# Nanobody substitutions against a C-type lectin domain-containing protein

The target was a C-type lectin domain-containing protein from Nematostella vectensis.

Target sequence, possibly a single domain: MGWYVARAACVSLGGDLVKISSEEENQFVRTISASGGSWIGLKRENDGFRWVADNSLISYTSWAPGEPNGSGQCVWMGFTSLTKWDDNFCDYQYGFVCELLV

Starting nanobody, numbered sequentially along the chain: QVQLVESGGGVVQPGRSLRLSCAASGFIFSIYGMGWYRQAPGKQRELVARINIDDGSTNYADSVKGRFTISRDNSKNTMYLQMNSLKPEDTAVYYCAAGFRYGKRLYLSYWGQGTQVTVSS

Computed backbone of the complex, before any changes:
């Protein structure tokens, strides 16, 4: 599903698309992500990339080489063997990871 | 590779019953819980029922309490949703999902393809 549809699904469940704050968390999210790639809760805004769960500017990053290249507004995590992020068009079809507090 | 495969959807008349199945395969890590979610046309996806693997506790949406029952057959790695007294407002695509716990958070990262349930007169 596209990024906006994926976010809406996470929000309707009382959470949001995953926020990743550390390399340790990034590795865990990769481990549980679908092999075809997954949307994460990071989106390009006018003043930089922001986590949609709390509207914070990014500090921890895991961009793939050459990324972000400016071609897209929505951020996904690549193949299951990669923990690297790429910006892409928000209507592309990926899996997604929701984060909920328990 | 982790897969969740739903089955058992169909077209039924109001008041009838359906039983959905979600077969899980390829899990490398312990899952915390599994659940059923649904999405009607033009609406957001919503929780229907969830079962925690650790203690067997269940949660249901208010709209389905008393009518739907979630269960799991550990010997078959299969989760079920028994849907009784179906109503037209139960019409939706039903998805199963698997959740993983890390620290204080539940991560929902695996979703099935969905199975259509249509309740119409």
């Amino acid at each position: 599903m596209g990024w906006y549809v994926a976010r809406a699904a996470c929000v309707s469940l009382g959470g949001d698309l995953v926020k990743i704050s550390s390399e340790e968390e990034n590795q865990f999210v990769r481990t549980i992500s679908a092999s075809g790639g997954s949307w994460i809760g990071l989106k390009r805004e006018n003043d930089g990339f922001r986590w949609v769960a709390d509207n914070s500017l990014i500090s921890y990053t895991s961009w793939a080489p050459g990324e972000p290249n400016g071609s897209g507004q929505c951020v996904w995590m690549g193949f299951t063997s990669l923990t690297k992020w790429d910006d892409n068009f928000c209507d592309y079809q990926y899996g997604f990871v929701c984060e909920l507090l328990v | 590779q982790v897969q969740l495969v739903e089955s058992g959807g169909g077209v039924v008349q109001p008041g009838r019953s359906l039983r959905l199945s979600c077969a899980a395969s390829g899990f490398i890590f312990s899952i915390y819980g599994m659940g059923w979610y649904r999405q009607a046309p033009g609406k957001q996806r919503e929780l229907v029922a969830r079962i925690n693997i650790d203690d067997g506790s269940t949660n249901y949406a208010d709209s389905v309490k008393g009518r739907f029952t979630i269960s799991r057959d550990n010997s078959k790695n299969t989760m079920y949703l028994q849907m009784n007294s179906l109503k037209p407002e139960d019409t939706a695509v039903y998805y199963c999902a698997a959740g993983f716990r890390y620290g204080k958070r539940l991560y929902l990262s695996y979703w099935g393809q969905g199975t259509q349930v249509t309740v119409s007169s």

All structures and binding outcomes described here were computational predictions rather than measurements.

## Trial 1

With tyrosine 102 to phenylalanine and tyrosine 107 to phenylalanine in the nanobody's CDR3 loop, predicted binding was stronger than for the starting design. That design had no reliable placement on the target. Now Phe102 lay against target Glu24, Glu25 and Phe28, and Phe107 against target Val18, Phe28, Ile32 and Glu99. Removing the hydroxyls may have eased burial on this partly nonpolar surface. The variant became the baseline, the design on which further substitutions were made.

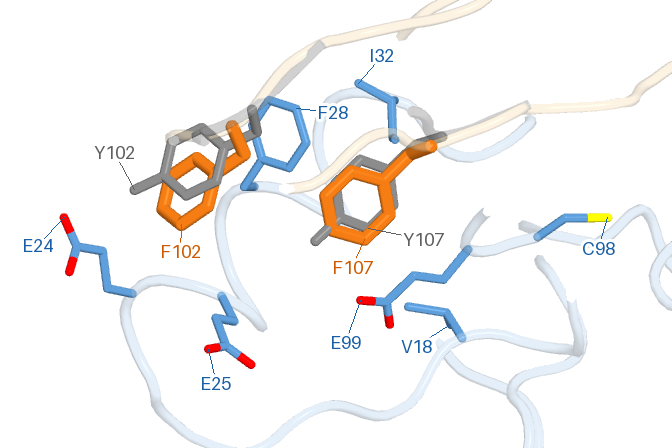
Tyrosines 102 and 107 to phenylalanine near target Glu25, Phe28 and Ile32, with old side chains gray, new ones orange and target residues blue. Dashes in these pictures mark polar contacts in a single prediction; the text follows the consensus of the predictions, so the two can differ.

## Trial 2

When lysine 104 to aspartate and tyrosine 110 to isoleucine were introduced into CDR3, predicted binding improved. Lys104 had lacked a steady partner, whereas Asp104 formed a backbone hydrogen bond with target Val102. Tyr110 had touched target Met1 and Phe96, bonding to the latter's backbone; Ile110 instead grazed target Ile32, Ser33 and Ala34. Binder Phe29 and Leu106 lost contact with target Thr31 and Leu100, respectively, suggesting that the interface had resettled. Both substitutions were kept.

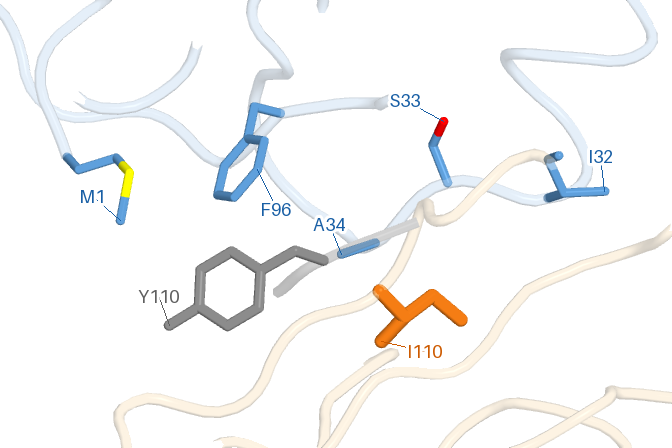
Tyrosine 110 to isoleucine, with target Met1, Ile32, Ser33, Ala34 and Phe96.

## Trial 3

Under phenylalanine 107 to leucine and serine 109 to alanine in CDR3, interaction was predicted to be disfavoured. The smaller Leu107 no longer reached target Val18. Ala109 still touched target Ile32 but lost serine's hydrogen bond to that residue's backbone and its contact with target Val97. Either substitution could have been responsible, and neither was kept.

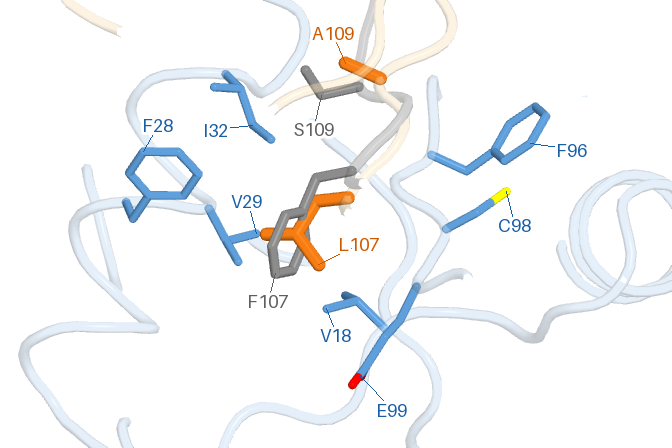
Phenylalanine 107 to leucine and serine 109 to alanine, near target Val18, Phe28 and Ile32.

## Trial 4

Modelled binding strength for arginine 101 to isoleucine with leucine 108 to lysine, both in CDR3, seemed lower than for the baseline. Position 101 traded contact with target Val102 for a glancing touch on target Phe28. Lys108 preserved leucine's backbone hydrogen bond with target Cys98 and its contact with target Leu100, which binder Leu106 also regained. A charge beside that nonpolar residue may have been costly. The pair was dropped.

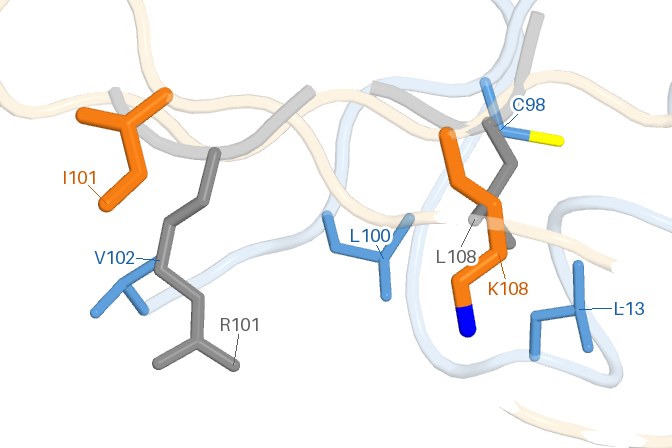
Arginine 101 to isoleucine and leucine 108 to lysine, near target Cys98, Leu100 and Val102.

## Trial 5

When CDR3 received phenylalanine 100 to tyrosine and arginine 101 to threonine, computed binding held steady. Either ring rested on target Phe28 and Ile32, so the hydroxyl appeared tolerated, while the shorter Thr101 only brushed arginine's partner, target Val102. The baseline stood.

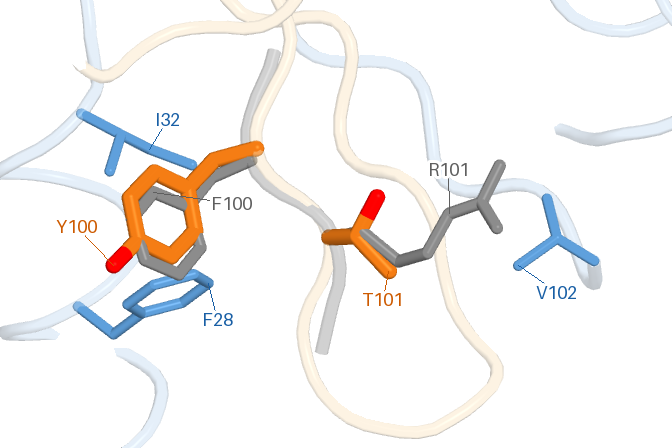
Phenylalanine 100 to tyrosine and arginine 101 to threonine, with target Phe28, Ile32 and Val102.

## Trial 6

Glycine 99 to isoleucine in CDR3 was predicted to favour the interaction and was adopted. Neither residue steadily touched the target, although binder Leu106 recovered contact with target Leu100 and binder Phe100 left target Phe28. Replacing flexible glycine with a branched residue may have restrained the loop in a useful shape.

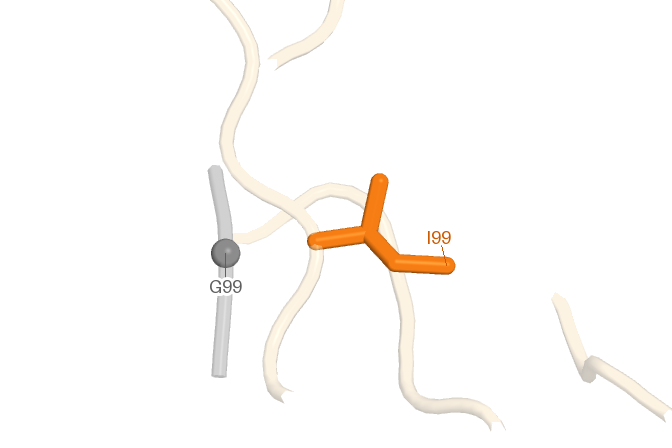
Glycine 99 to isoleucine, with no target residue close enough to draw.

## Trial 7

Predicted binding strength for phenylalanine 102 to arginine with leucine 106 to methionine, in CDR3, fell far below the baseline. Arg102 formed a salt bridge with target Glu24 and still met target Phe28, but left target Glu25. Met106 kept leucine's backbone bond and packing with target Leu100 and added target Val102. These gains apparently could not offset the losses, which included binder Arg105's hydrogen bond to target Lys19. Both substitutions were discarded.

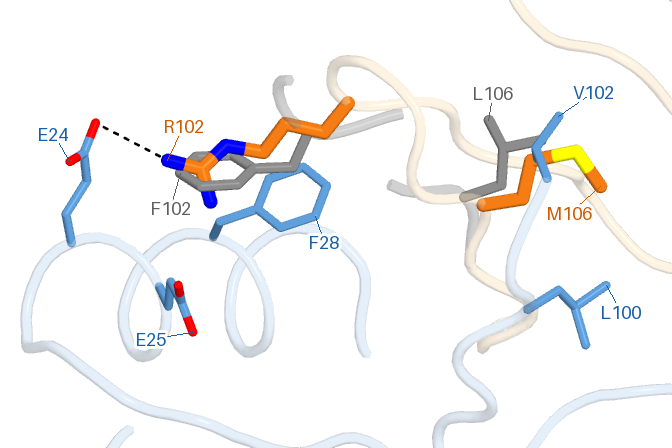
Phenylalanine 102 to arginine and leucine 106 to methionine, near target Glu24, Phe28 and Leu100.

## Trial 8

When leucine 108 to tyrosine was introduced into CDR3, modelled binding declined sharply. Tyr108 retained the backbone bond with target Cys98 and contact with target Leu100, and also pressed against that cysteine. The added contact did not explain the decline, though the ring may have been too bulky. Leucine stayed.

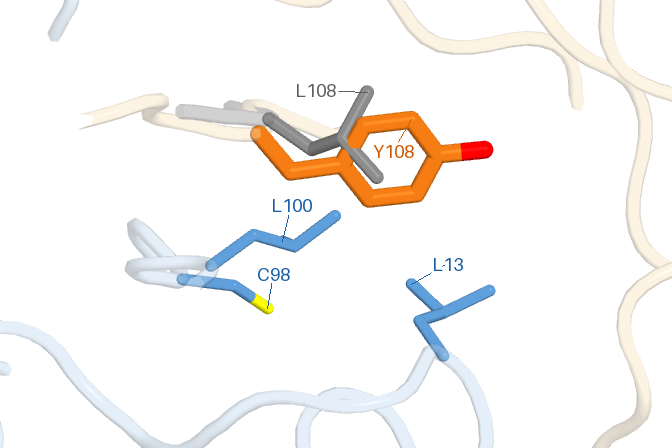
Leucine 108 to tyrosine, with target Leu13, Cys98 and Leu100.

## Trial 9

Under phenylalanine 102 to lysine and serine 109 to methionine in CDR3, interaction was predicted to be strongly disfavoured. The nanobody could no longer be placed reliably. It had given up both the ring that met target Glu24, Glu25 and Phe28 and the hydroxyl that bonded to target Ile32, plausibly losing two anchors together. The baseline was retained.

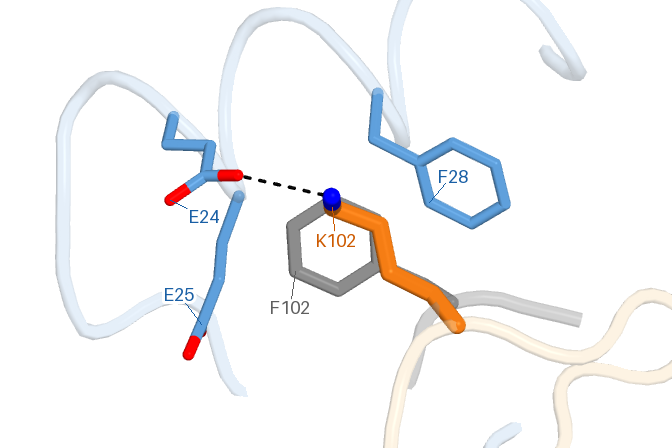
Phenylalanine 102 to lysine, with target Glu24, Glu25 and Phe28.

## Trial 10

Computed binding strength for asparagine 52 to arginine in CDR2 seemed level with the baseline. Neither residue engaged the target consistently, so the added charge apparently found no partner. It was not carried forward.

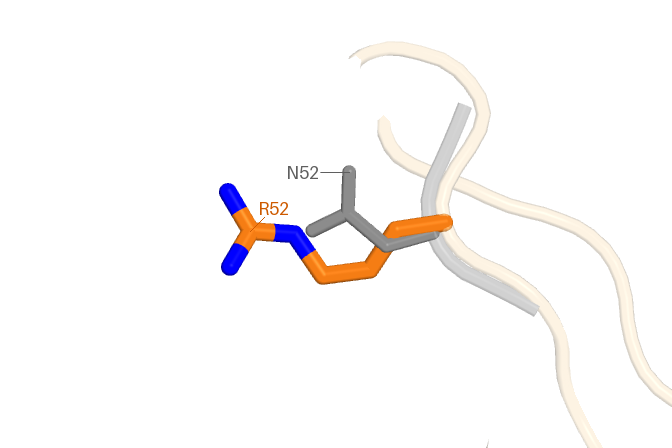
Asparagine 52 to arginine, with no target residue within drawing range.

## Trial 11

When serine 30 to isoleucine and tyrosine 32 to aspartate entered CDR1, predicted binding improved. Ser30 had only skimmed target Phe28, whereas Ile30 rested against target Thr31, and binder Ile110 settled onto target Ala34. Binder position 32 made no steady contact before or after. Added nonpolar packing was a plausible cause, although the substitutions were not tested separately. Both joined the baseline.

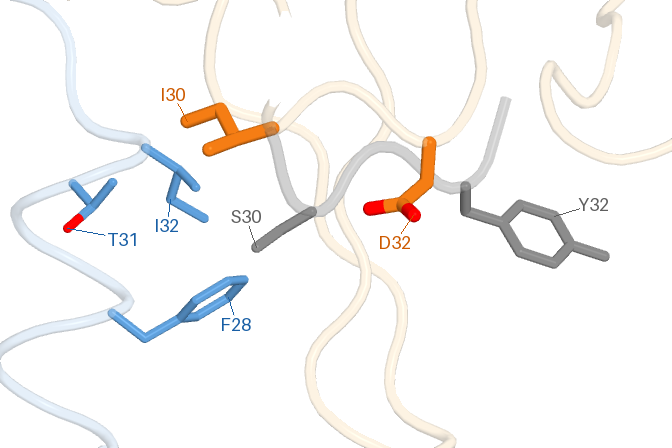
Serine 30 to isoleucine and tyrosine 32 to aspartate, with target Phe28, Thr31 and Ile32.

## Trial 12

Asparagine 52 to lysine in CDR2, with isoleucine 110 to tyrosine in CDR3, was predicted to disfavour the interaction. Position 52 remained unengaged. Tyr110 kept isoleucine's contacts with target Ile32 and Ala34, but replaced packing against target Ser33 with a hydrogen bond to its backbone. A compact aliphatic side chain may have fitted better there. Neither substitution was kept.

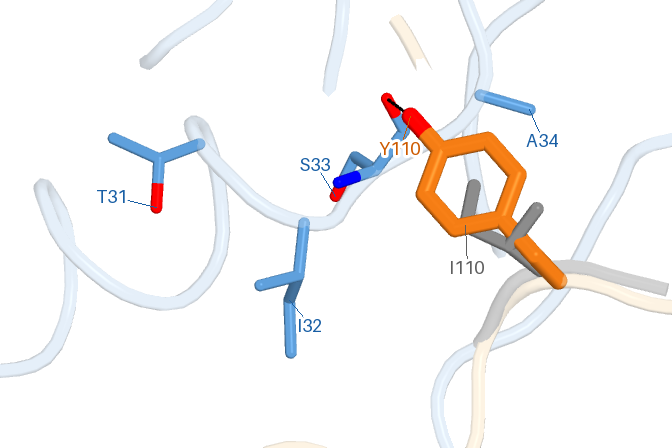
Isoleucine 110 to tyrosine, beside target Thr31 through Ala34.

## Trial 13

For glycine 33 to histidine in CDR1, modelled binding strength matched the baseline. Histidine, like glycine, made no lasting target contact, suggesting room for a ring but no use for it. Glycine remained.

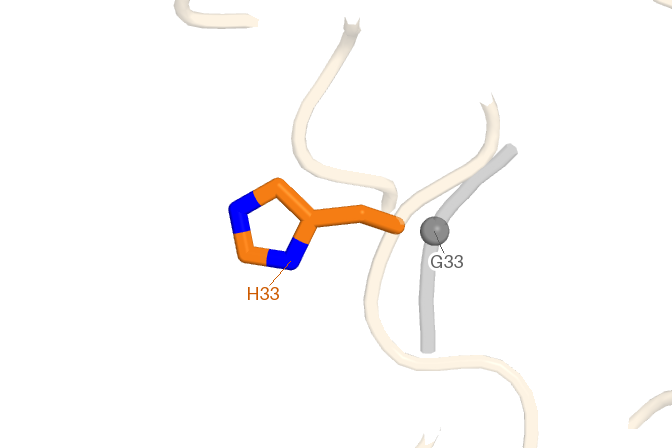
Glycine 33 to histidine, with no target residue near enough to show.

## Trial 14

When aspartate 54 to arginine was introduced into CDR2, predicted binding held steady. Neither side chain had a stable target partner, which probably explained the indifference to charge reversal. The baseline was unchanged.

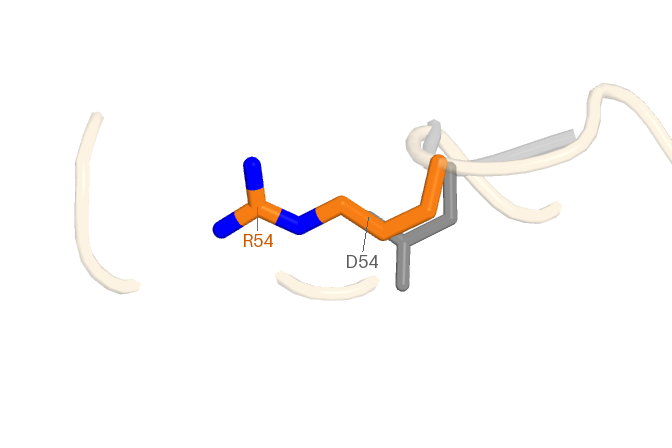
Aspartate 54 to arginine, with the target too distant to draw.

## Trial 15

Under isoleucine 28 to threonine in CDR1 and serine 57 to alanine in CDR2, the computed interaction was disfavoured. Neither position steadily touched the target in either form, so direct contacts offered no explanation, although binder Ile110 lost its packing against target Ala34. The pair was dropped.

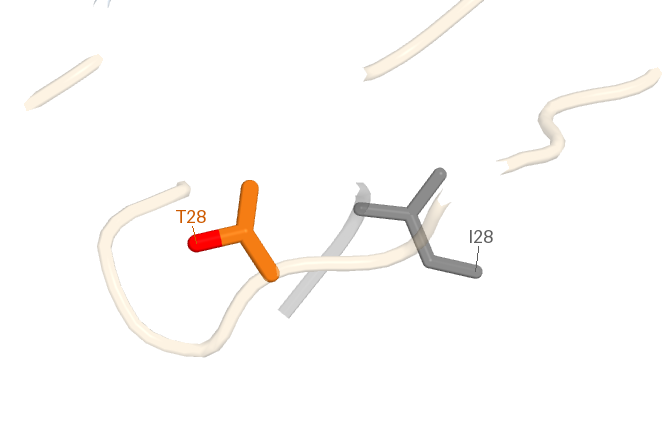
Isoleucine 28 to threonine, with no target residue in drawing range.

## Trial 16

Predicted binding strength for aspartate 54 to arginine in CDR2 with serine 109 to glutamate in CDR3 was far below the baseline. Glu109 abandoned serine's partners, target Ile32 and Val97, to touch target Ser33 and bond to the backbone of target Ala34. Binder Phe100 regained target Phe28, but Ile110 lost target Ala34 and framework Trp111 lost target Leu13 and Phe96. Since Arg54, still unengaged, had been neutral alone, the longer, charged glutamate was the likely cause. Neither was adopted.

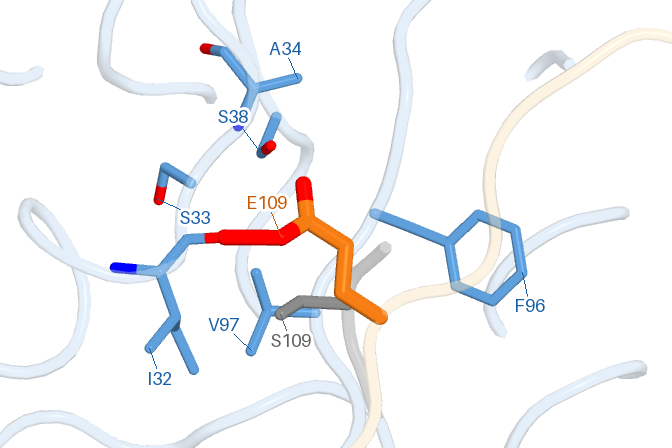
Serine 109 to glutamate, near target Ile32, Ser33, Ala34 and Val97.

## Trial 17

When arginine 105 to glutamine was introduced into CDR3, modelled binding declined. Arg105 had formed salt bridges with target Glu25 and Glu99 and a hydrogen bond to the backbone of target Lys19. Neutral glutamine merely lay against target Glu99, suggesting that this acidic patch favoured a long, positive side chain. Arginine stayed.

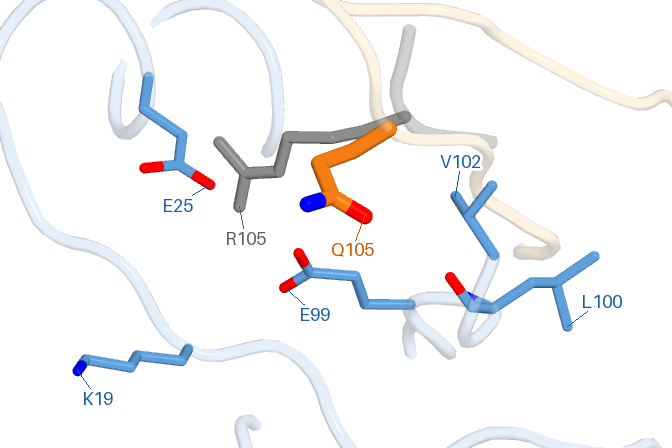
Arginine 105 to glutamine, near target Lys19, Glu25 and Glu99.

## Trial 18

Phenylalanine 27 to leucine in CDR1, with leucine 108 to phenylalanine in CDR3, was predicted to disfavour the interaction strongly. Position 27 had no steady contact either way. Phe108 kept leucine's interactions and added packing against target Cys98, as tyrosine had. The parallel suggested that rings fitted poorly here, though Leu27 may have contributed. Both were discarded.

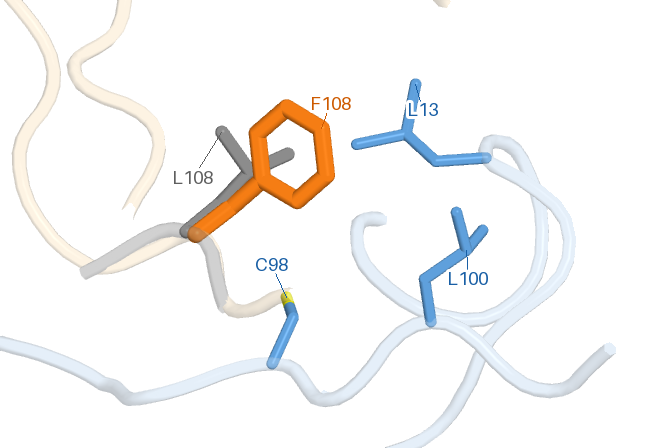
Leucine 108 to phenylalanine, with target Leu13, Cys98 and Leu100.

## Trial 19

Computed binding strength for phenylalanine 100 to isoleucine in CDR3 seemed far lower than for the baseline. Ile100 kept contact with target Ile32 and added target Phe28, but binder Ser109 and Ile110 lost packing against target Ile32 and Ala34, respectively. Branching near the backbone may have distorted the loop. Phenylalanine was retained.

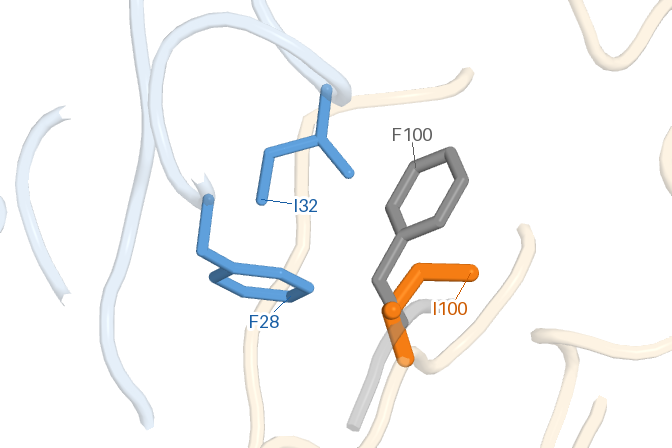
Phenylalanine 100 to isoleucine, with target Phe28 and Ile32.

## The final design and the target's preferences

The best design emerged from trial 11 and was predicted to bind far better than the start, with a confidently modelled interface. It had acquired Ile30, Asp32, Ile99, Phe102, Asp104, Phe107 and Ile110.

Final sequence: QVQLVESGGGVVQPGRSLRLSCAASGFIFIIDGMGWYRQAPGKQRELVARINIDDGSTNYADSVKGRFTISRDNSKNTMYLQMNSLKPEDTAVYYCAAIFRFGDRLFLSIWGQGTQVTVSS

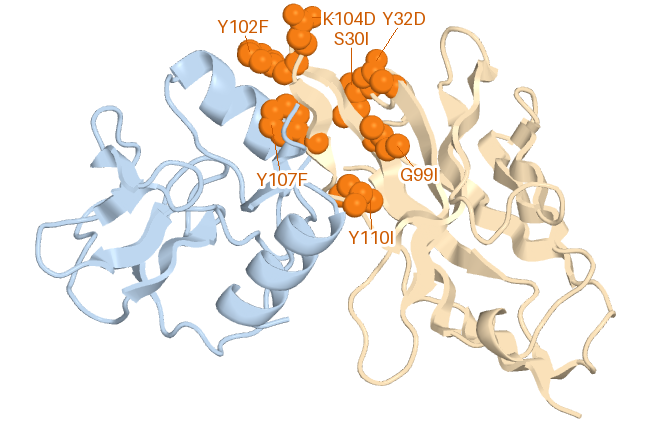
The final complex, with the target pale blue, the binder pale orange and side chains differing from the start as orange spheres.

CDR3 carried most of the modelled interface, with Leu106 and Leu108 bonding backbone to backbone with target Leu100 and Cys98. The framework added support: Tyr37, Gln44, Arg45 and Trp111 met the target helix spanning Ala8 to Leu13, and Gln1 touched target Ser35.

The predictions favoured phenylalanine at binder positions 102 and 107 and an aromatic ring at 100, gathered around target Phe28 and Ile32. They also favoured arginine at 105 for the target's glutamates, leucine at 108 and a small hydrogen-bond donor at 109. Isoleucine was preferred at 99 and, within paired substitutions, at 30 and 110. They argued against rings at 108, isoleucine at 100 and loss of charge at 105 and, from paired substitutions, against positive residues at 102 or 108 and long side chains at 109. Adding positive charge to CDR2 brought no predicted benefit.